Scientist: How does a minibinder cover a largely hydrophobic helical surface with charged residues along its edges? That is the problem posed by this winged helix DNA-binding domain-containing protein from Corynebacterium.

The target sequence is: MENESRPIMDMKQALIGLNPLFHSPNRLAIVSCLASVDTATYQVLKEYLGLSYPSLSKNISTLEEAEIVSVSKNFIGKKPETNLAITRKGRRSFEEYLACLDQIVTGFRAYDDK

The starting binder is: SKRLEKALALVDFYLSNRENIDFEELERRQEESGDGEKPAVTLTLSFGGKTRRVAVSSEDEFAEAVVEFFSEFL

Predicted structure:
Amino acid sequence: MENESRPIMDMKQALIGLNPLFHSPNRLAIVSCLASVDTATYQVLKEYLGLSYPSLSKNISTLEEAEIVSVSKNFIGKKPETNLAITRKGRRSFEEYLACLDQIVTGFRAYDDK
Amino acid sequence: SKRLEKALALVDFYLSNRENIDFEELERRQEESGDGEKPAVTLTLSFGGKTRRVAVSSEDEFAEAVVEFFSEFL
């Protein structure tokens, strides 16, 4: 099999490939949670993450605009319910971000001062 | 983990500095110059008490400069 690797430029490529959308504590937490479930209601996600409603709403709008999260509005009787799910694109993008981050973490192995 | 914390610091450093550079404008200026001087942005990288002045003409050059800067720090 192919055994050649990209030695010193792997970190450069990882940096260029980063999606800044995921470099936000709140958006990273939202996406991580949604990647672990099929769907979540807006209220369950809000309570689980401990975010204010304005903060969650703003970040969900940003993620929806980028097609990372889908937002469905349903009714149970006359009661509205908002359901959130990570999209296929969102899962792929999130996994790519984590792979880029892992490449950067690997580059820091010599700088371990524990 | 400590490595993850350092990686996130590098990422934050890279993205914060990158957002201040208009690489599309540099590309446009280079096309207008033809064979003339290659347009570049000069910036000062500063982290952990270390400083380096660089001139970069593309995102590839910027990312390379950042990696080299951090590798000397580490």
């Amino acid at each position: 099999m192919e055994n050649e690797s990209r030695p010193i430029m792997d970190m450069k490529q990882a940096l260029i490939g980063l999606n800044p959308l995921f470099h936000s504590p709140n958006r990273l937490a939202i996406v991580s949670c949604l990647a672990s479930v099929d769907t979540a209601t807006y209220q369950v996600l809000k309570e689980y993450l401990g975010l204010s409603y304005p903060s969650l709403s703003k970040n969900i709008s940003t993620l929806e605009e980028a097609e990372i999260v889908s937002v469905s509005k349903n009714f149970i009787g006359k009661k509205p319910e908002t359901n959130l799910a990570i999209t296929r694109k969102g899962r792929r993008s999130f996994e790519e971000y984590l792979a880029c981050l892992d490449q950067i973490v690997t580059g820091f192995r010599a700088y371990d001062d524990k | 983990s400590k490595r993850l914390e350092k990686a996130l610091a590098l990422v934050d450093f890279y993205l914060s500095n990158r957002e201040n550079i208009d690489f599309e404008e540099l590309e446009r200026r280079q096309e207008e110059s033809g064979d003339g001087e290659k347009p570049a942005v000069t910036l000062t990288l500063s982290f952990g008490g270390k400083t380096r002045r660089v001139a970069v003409s593309s995102e590839d050059e910027f990312a390379e400069a950042v990696v080299e800067f951090f590798s000397e720090f580490l």

Colleague: It lays its first and third helices against that surface. All structures and binding effects here are computed, not measured.

Scientist: The starting design is our baseline. What happens on changing binder alanine 7 to leucine and alanine 63 to tyrosine?

Colleague: Ala7, in helix 1, sits against target Ile104, Val105 and Phe108; Ala63, in helix 3, meets target Lys12 and Ile16. The pair is predicted to diminish binding greatly. No reliable bound arrangement emerges, perhaps because one or both sites lack room.

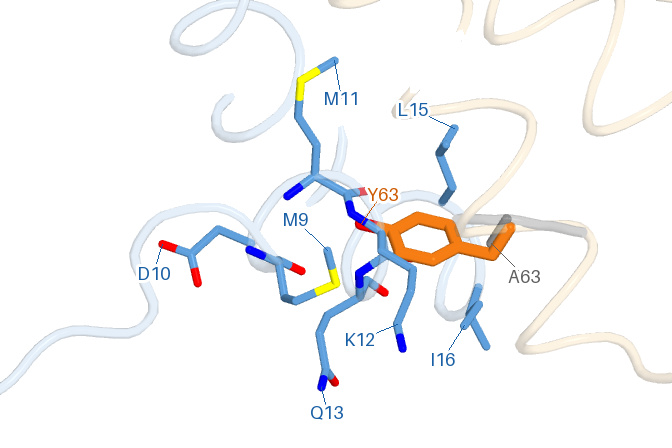
Alanine 63 to tyrosine, overlaid on the baseline pose near target Lys12 and Ile16, with the old side chain gray, the new orange and target residues blue. Dashes in these pictures mark polar contacts in a single prediction; the description keeps to bonds found in a majority of the models.

Scientist: And arginine 3 to methionine with valine 11 to isoleucine?

Colleague: In helix 1, Arg3 lies along target Val105, Phe108 and Arg109 and forms a salt bridge with Asp112. Val11 touches target Leu18 and His23. Predicted binding is essentially unchanged, so neither is kept. Met3 touches Phe108 and Asp112 without the bridge, while Ile11 adds target Ile104. A loss and a gain may cancel.

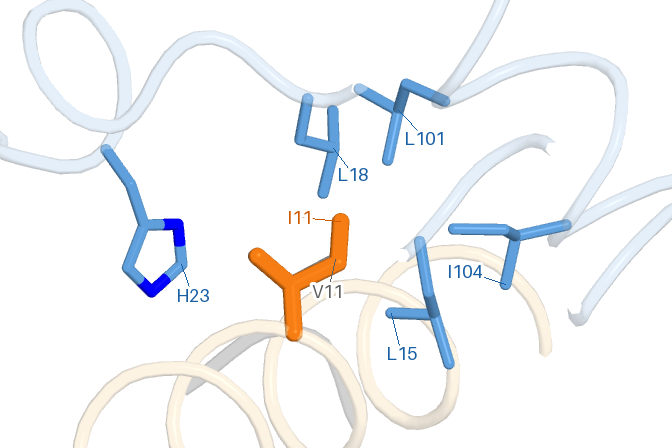
Valine 11 to isoleucine, beside target Leu18, His23 and Ile104.

Scientist: What about arginine 3 to tryptophan with leucine 15 to asparagine?

Colleague: Arg3 has its salt bridge, and binder Leu15, further along helix 1, covers target Pro20 and His23. The predicted effect is negative. Trp3 touches only target Arg109 and Asp112, and Asn15 only His23. Losing either charge pairing or nonpolar coverage could be responsible.

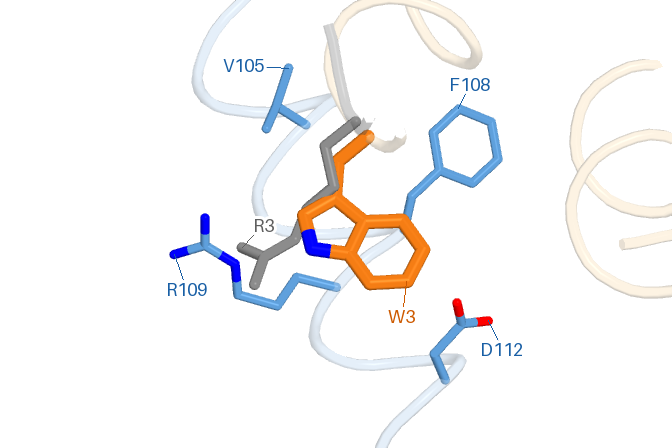
Arginine 3 to tryptophan, near target Phe108, Arg109 and Asp112.

Scientist: Asparagine 20 to glycine with aspartate 60 to glutamate?

Colleague: Asn20, in a loop, has no lasting target contact, and Asp60, in helix 3, grazes target Lys12 and Ile16. This step is predicted to boost binding, and both mutations enter the baseline. Gly20 still has no partner and Glu60 only brushes Ile16, so contacts don't explain the gain.

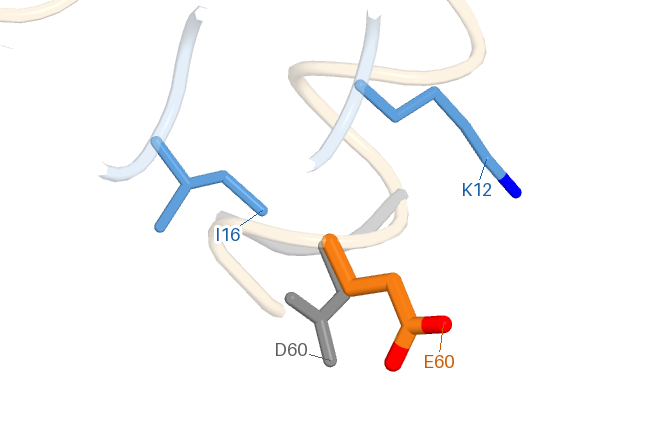
Aspartate 60 to glutamate, near target Lys12 and Ile16.

Scientist: Then glutamate 60 to proline with serine 71 to arginine?

Colleague: Glu60 brushes target Ile16, and Ser71, late in helix 3, skims target Tyr111. The predicted effect is neutral, and the baseline stays. Pro60 rests against Ile16, while Arg71 only grazes target Ile8 and Tyr111, apparently for little net benefit.

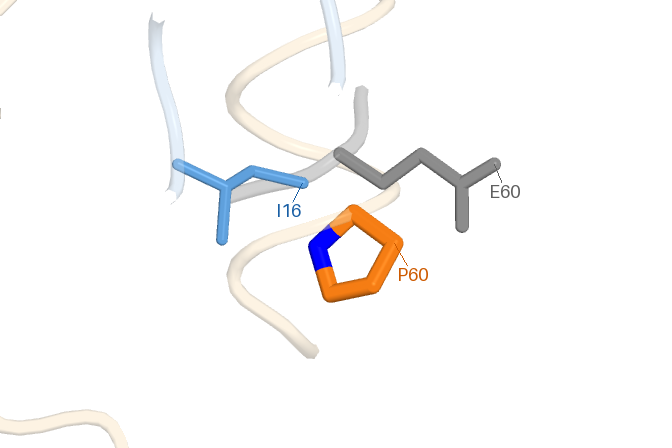
Glutamate 60 to proline, beside target Ile16.

Scientist: What of valine 11 to isoleucine with valine 67 to isoleucine?

Colleague: Val11 meets target Leu18 and His23, and Val67, in helix 3, meets target Met11. The pair is predicted to stabilize the complex and is carried forward. Ile11 adds target Ile104, and Ile67 adds target Lys12 and Leu15. Binder Leu4 now reaches target Leu101, though binder Asp12 loses its hydrogen bond to His23. The extra carbons probably fill gaps, but neither mutation can be credited alone.

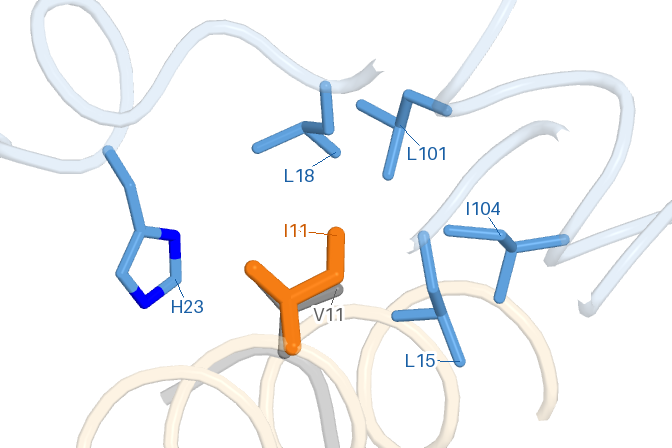
Valine 11 to isoleucine, among target Leu18, His23, Leu101 and Ile104.

Scientist: How about leucine 4 to alanine?

Colleague: Leu4, early in helix 1, leans on target Leu101. The variant is expected to be a weaker binder. Ala4 makes no lasting contact, suggesting that a methyl group is too short to cover that hydrophobic spot.

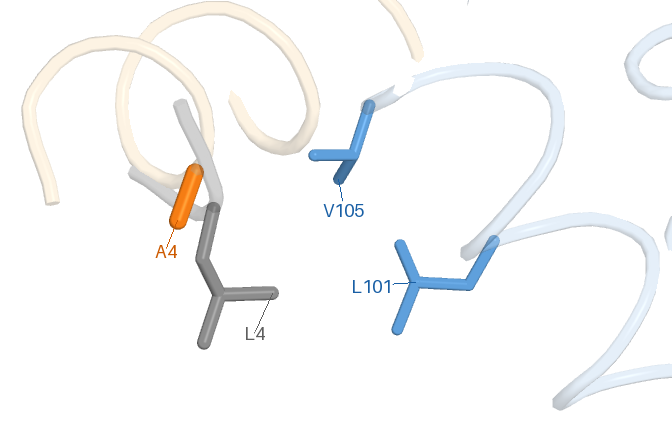
Leucine 4 to alanine, near target Leu101 and Val105.

Scientist: Glutamate 59 to methionine with isoleucine 67 to aspartate?

Colleague: In helix 3, Glu59 touches target Ile16, and Ile67 spans target Met11, Lys12 and Leu15. The predicted effect is strongly negative. Met59 keeps Ile16, but Asp67 retains only Met11. The binder's Arg3 salt bridge and Leu4 contact disappear, although its Tyr14 gains a hydrogen bond to the backbone of target Leu15. Stripping water from a carboxylate in nonpolar surroundings is a plausible cost.

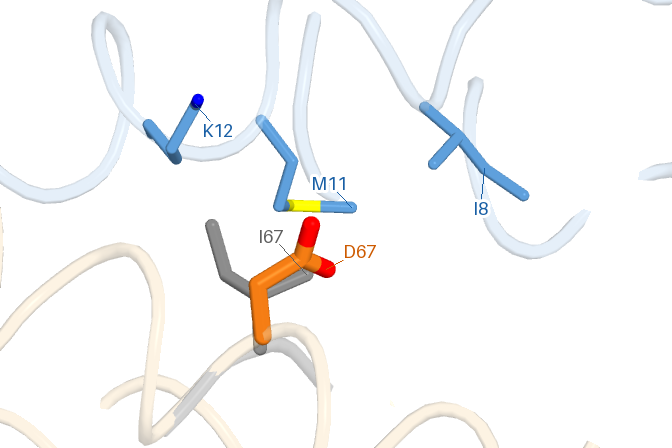
Isoleucine 67 to aspartate near target Ile8, Met11 and Lys12, with the old binder overlaid on the new pose.

Scientist: And tyrosine 14 to methionine with alanine 63 to leucine?

Colleague: Tyr14, in helix 1, rests on target Leu15, and Ala63 on target Lys12 and Ile16. This is predicted to destabilize the complex. Met14 keeps its partner, which Leu63 now also reaches. Binder Leu8 gains target Leu101 and Ile67 gains target Ile8, but binder Glu59 leaves Ile16. These contacts offer no clear explanation.

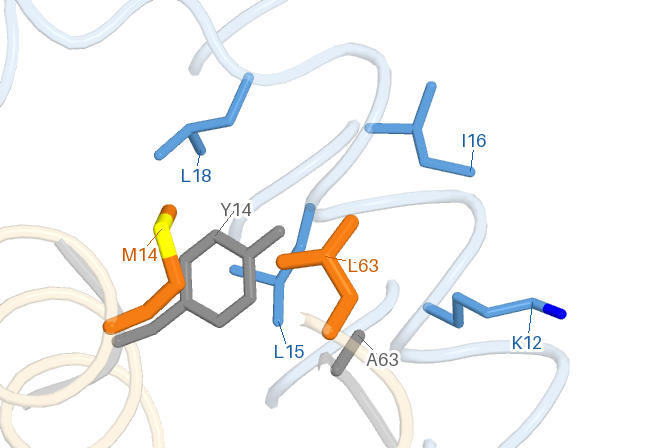
Alanine 63 to leucine and tyrosine 14 to methionine, around target Lys12, Leu15 and Ile16.

Scientist: Leucine 10 to methionine with phenylalanine 70 to glutamine?

Colleague: Leu10, in helix 1, and Phe70, in helix 3, share target Phe108; Leu10 also meets target Leu15. The step is predicted to diminish binding. Met10 adds target Met11, but Gln70 has no stable contact, so lost aromatic packing may outweigh the addition.

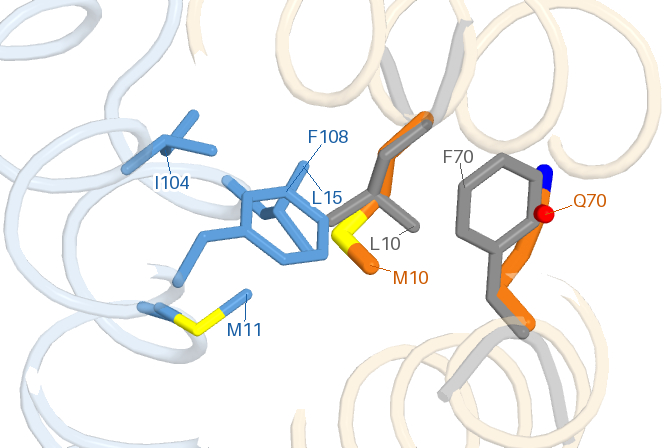
Leucine 10 to methionine and phenylalanine 70 to glutamine, near target Met11, Leu15 and Phe108.

Scientist: What about binder leucine 15 to phenylalanine with isoleucine 67 to glycine?

Colleague: The leucine covers target Pro20 and His23, the isoleucine target Met11, Lys12 and Leu15. This is expected to be a much weaker binder. Phe15 adds target Leu18, and gains elsewhere include binder Asp12's hydrogen bond, but Gly67 hardly reaches the target and binder Leu4 disengages. Glycine probably leaves a cavity and may loosen the helix.

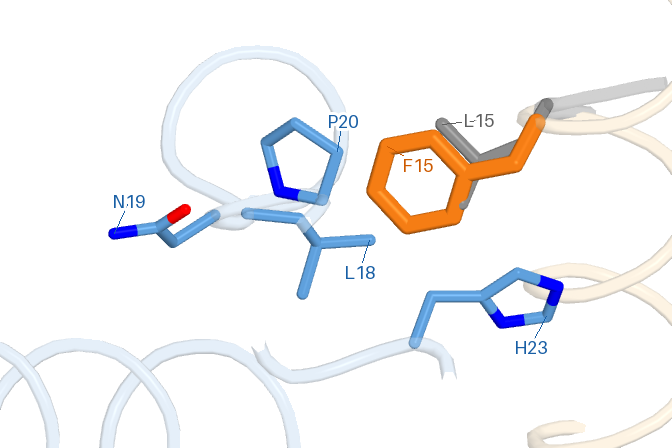
Binder leucine 15 to phenylalanine, beside target Leu18, Pro20 and His23.

Scientist: Proline 39 to alanine?

Colleague: Pro39 lies in a loop without lasting target contact. Predicted binding stays about level, and proline remains. Ala39 is equally uninvolved, which likely explains it.

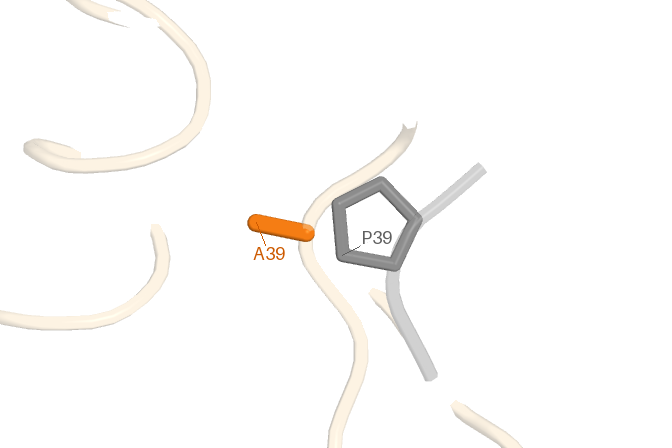
Proline 39 to alanine, with no target residue close enough to draw.

Scientist: And serine 71 to leucine?

Colleague: In this baseline, Ser71 rests against target Tyr111. The mutation is predicted to boost binding and is kept. Leu71 spans target Ile8, Phe108 and Tyr111, and binder Ile67 also gains Ile8. Leucine seems to connect nonpolar surfaces on separate target helices, which the charged arginine only grazes.

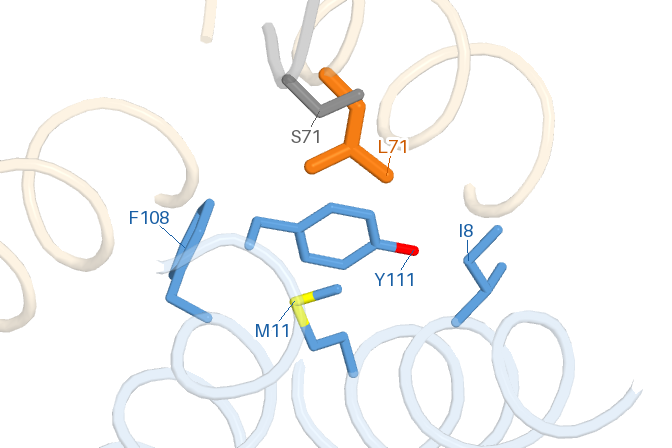
Serine 71 to leucine, among target Ile8, Met11, Phe108 and Tyr111.

Scientist: Arginine 3 to lysine with isoleucine 67 to serine?

Colleague: Arg3 pairs with target Asp112 and lies along Val105, Phe108 and Arg109; Ile67 covers target Ile8, Met11, Lys12 and Leu15. The pair is predicted to destabilize the complex severely. Lys3 keeps the bridge but loses Val105, and Ser67 holds only Met11. Binder Glu68 picks up target Ile8, and Leu71 target Met11. A small polar side chain at 67 is the likelier cause, though it isn't isolated.

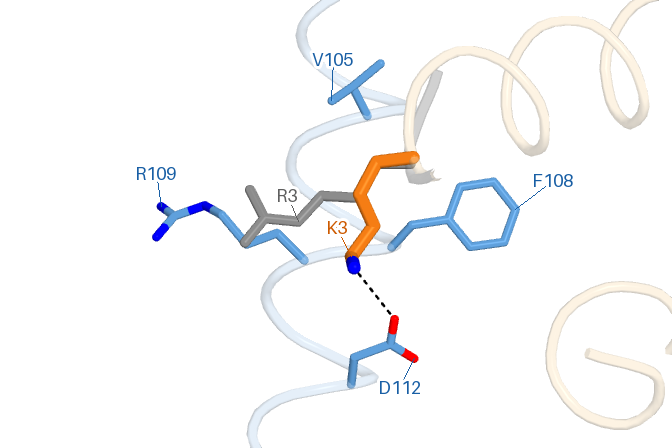
Arginine 3 to lysine, near target Val105, Phe108, Arg109 and Asp112.

Scientist: What does alanine 7 to threonine do?

Colleague: Ala7 nestles among target Ile104, Val105 and Phe108. The predicted effect is negative. Thr7 loses Phe108, and binder Leu4 loses target Leu101. Together with the earlier leucine variant, this suggests a space too tight for larger side chains.

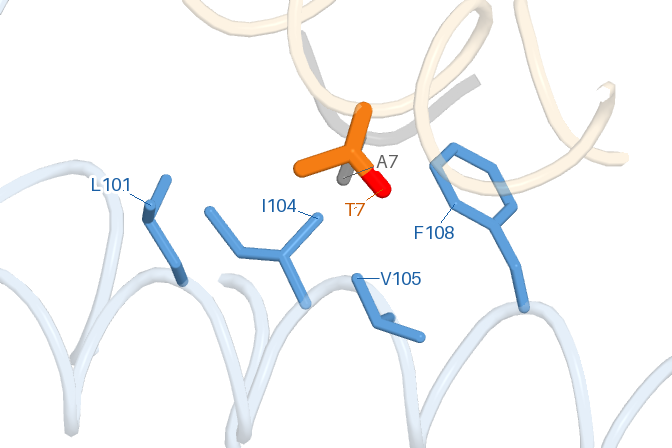
Alanine 7 to threonine, against target Ile104, Val105 and Phe108.

Scientist: And binder tyrosine 14 to histidine with leucine 15 to threonine?

Colleague: The tyrosine touches target Leu15, the leucine target Pro20 and His23. The result is expected to be a far weaker binder. His14 keeps its partner, but Thr15 merely skims His23. Binder Leu8 gains target Leu101, while Ile67 loses target Ile8. Reduced hydrophobic coverage may be responsible.

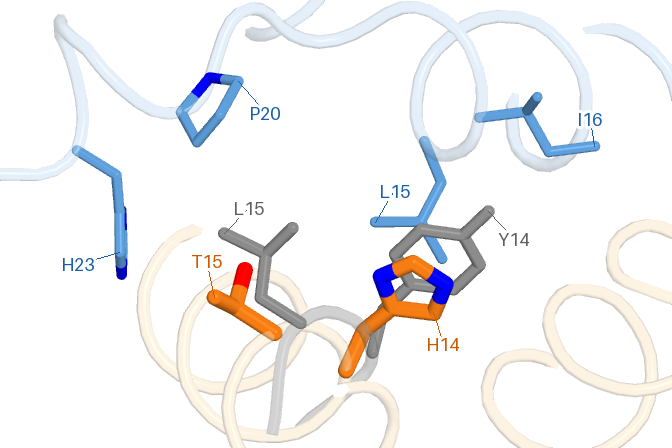
Binder leucine 15 to threonine and tyrosine 14 to histidine, near target Leu15, Pro20 and His23.

Scientist: Which design comes out best?

Colleague: The one carrying Ile11, Gly20, Glu60, Ile67 and Leu71, expected to be a much stronger binder than the start, with a confidently modelled interface.

Its sequence is: SKRLEKALALIDFYLSNREGIDFEELERRQEESGDGEKPAVTLTLSFGGKTRRVAVSSEEEFAEAVIEFFLEFL

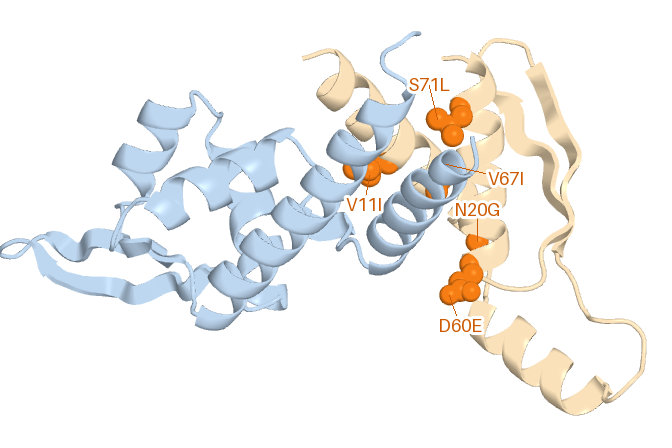
The final complex, with the target pale blue, the binder pale orange and side chains that differ from the start as orange spheres.

Scientist: So what does this target want from a binder?

Colleague: The predictions favor closely fitted hydrophobic side chains. Single mutations support binder Leu4 against target Leu101, a small Ala7 against target Ile104, Val105 and Phe108, and Leu71 between target Ile8 and Tyr111. Paired mutations suggest, less firmly, isoleucine at binder positions 11 and 67, leucine at 15, aromatics at 14 and 70, alanine at 63, and arginine at 3 facing target Asp112. They argue against bulk at 7 and probably 63, polar replacements at 15 and 70, and especially a tiny, polar or charged residue at 67.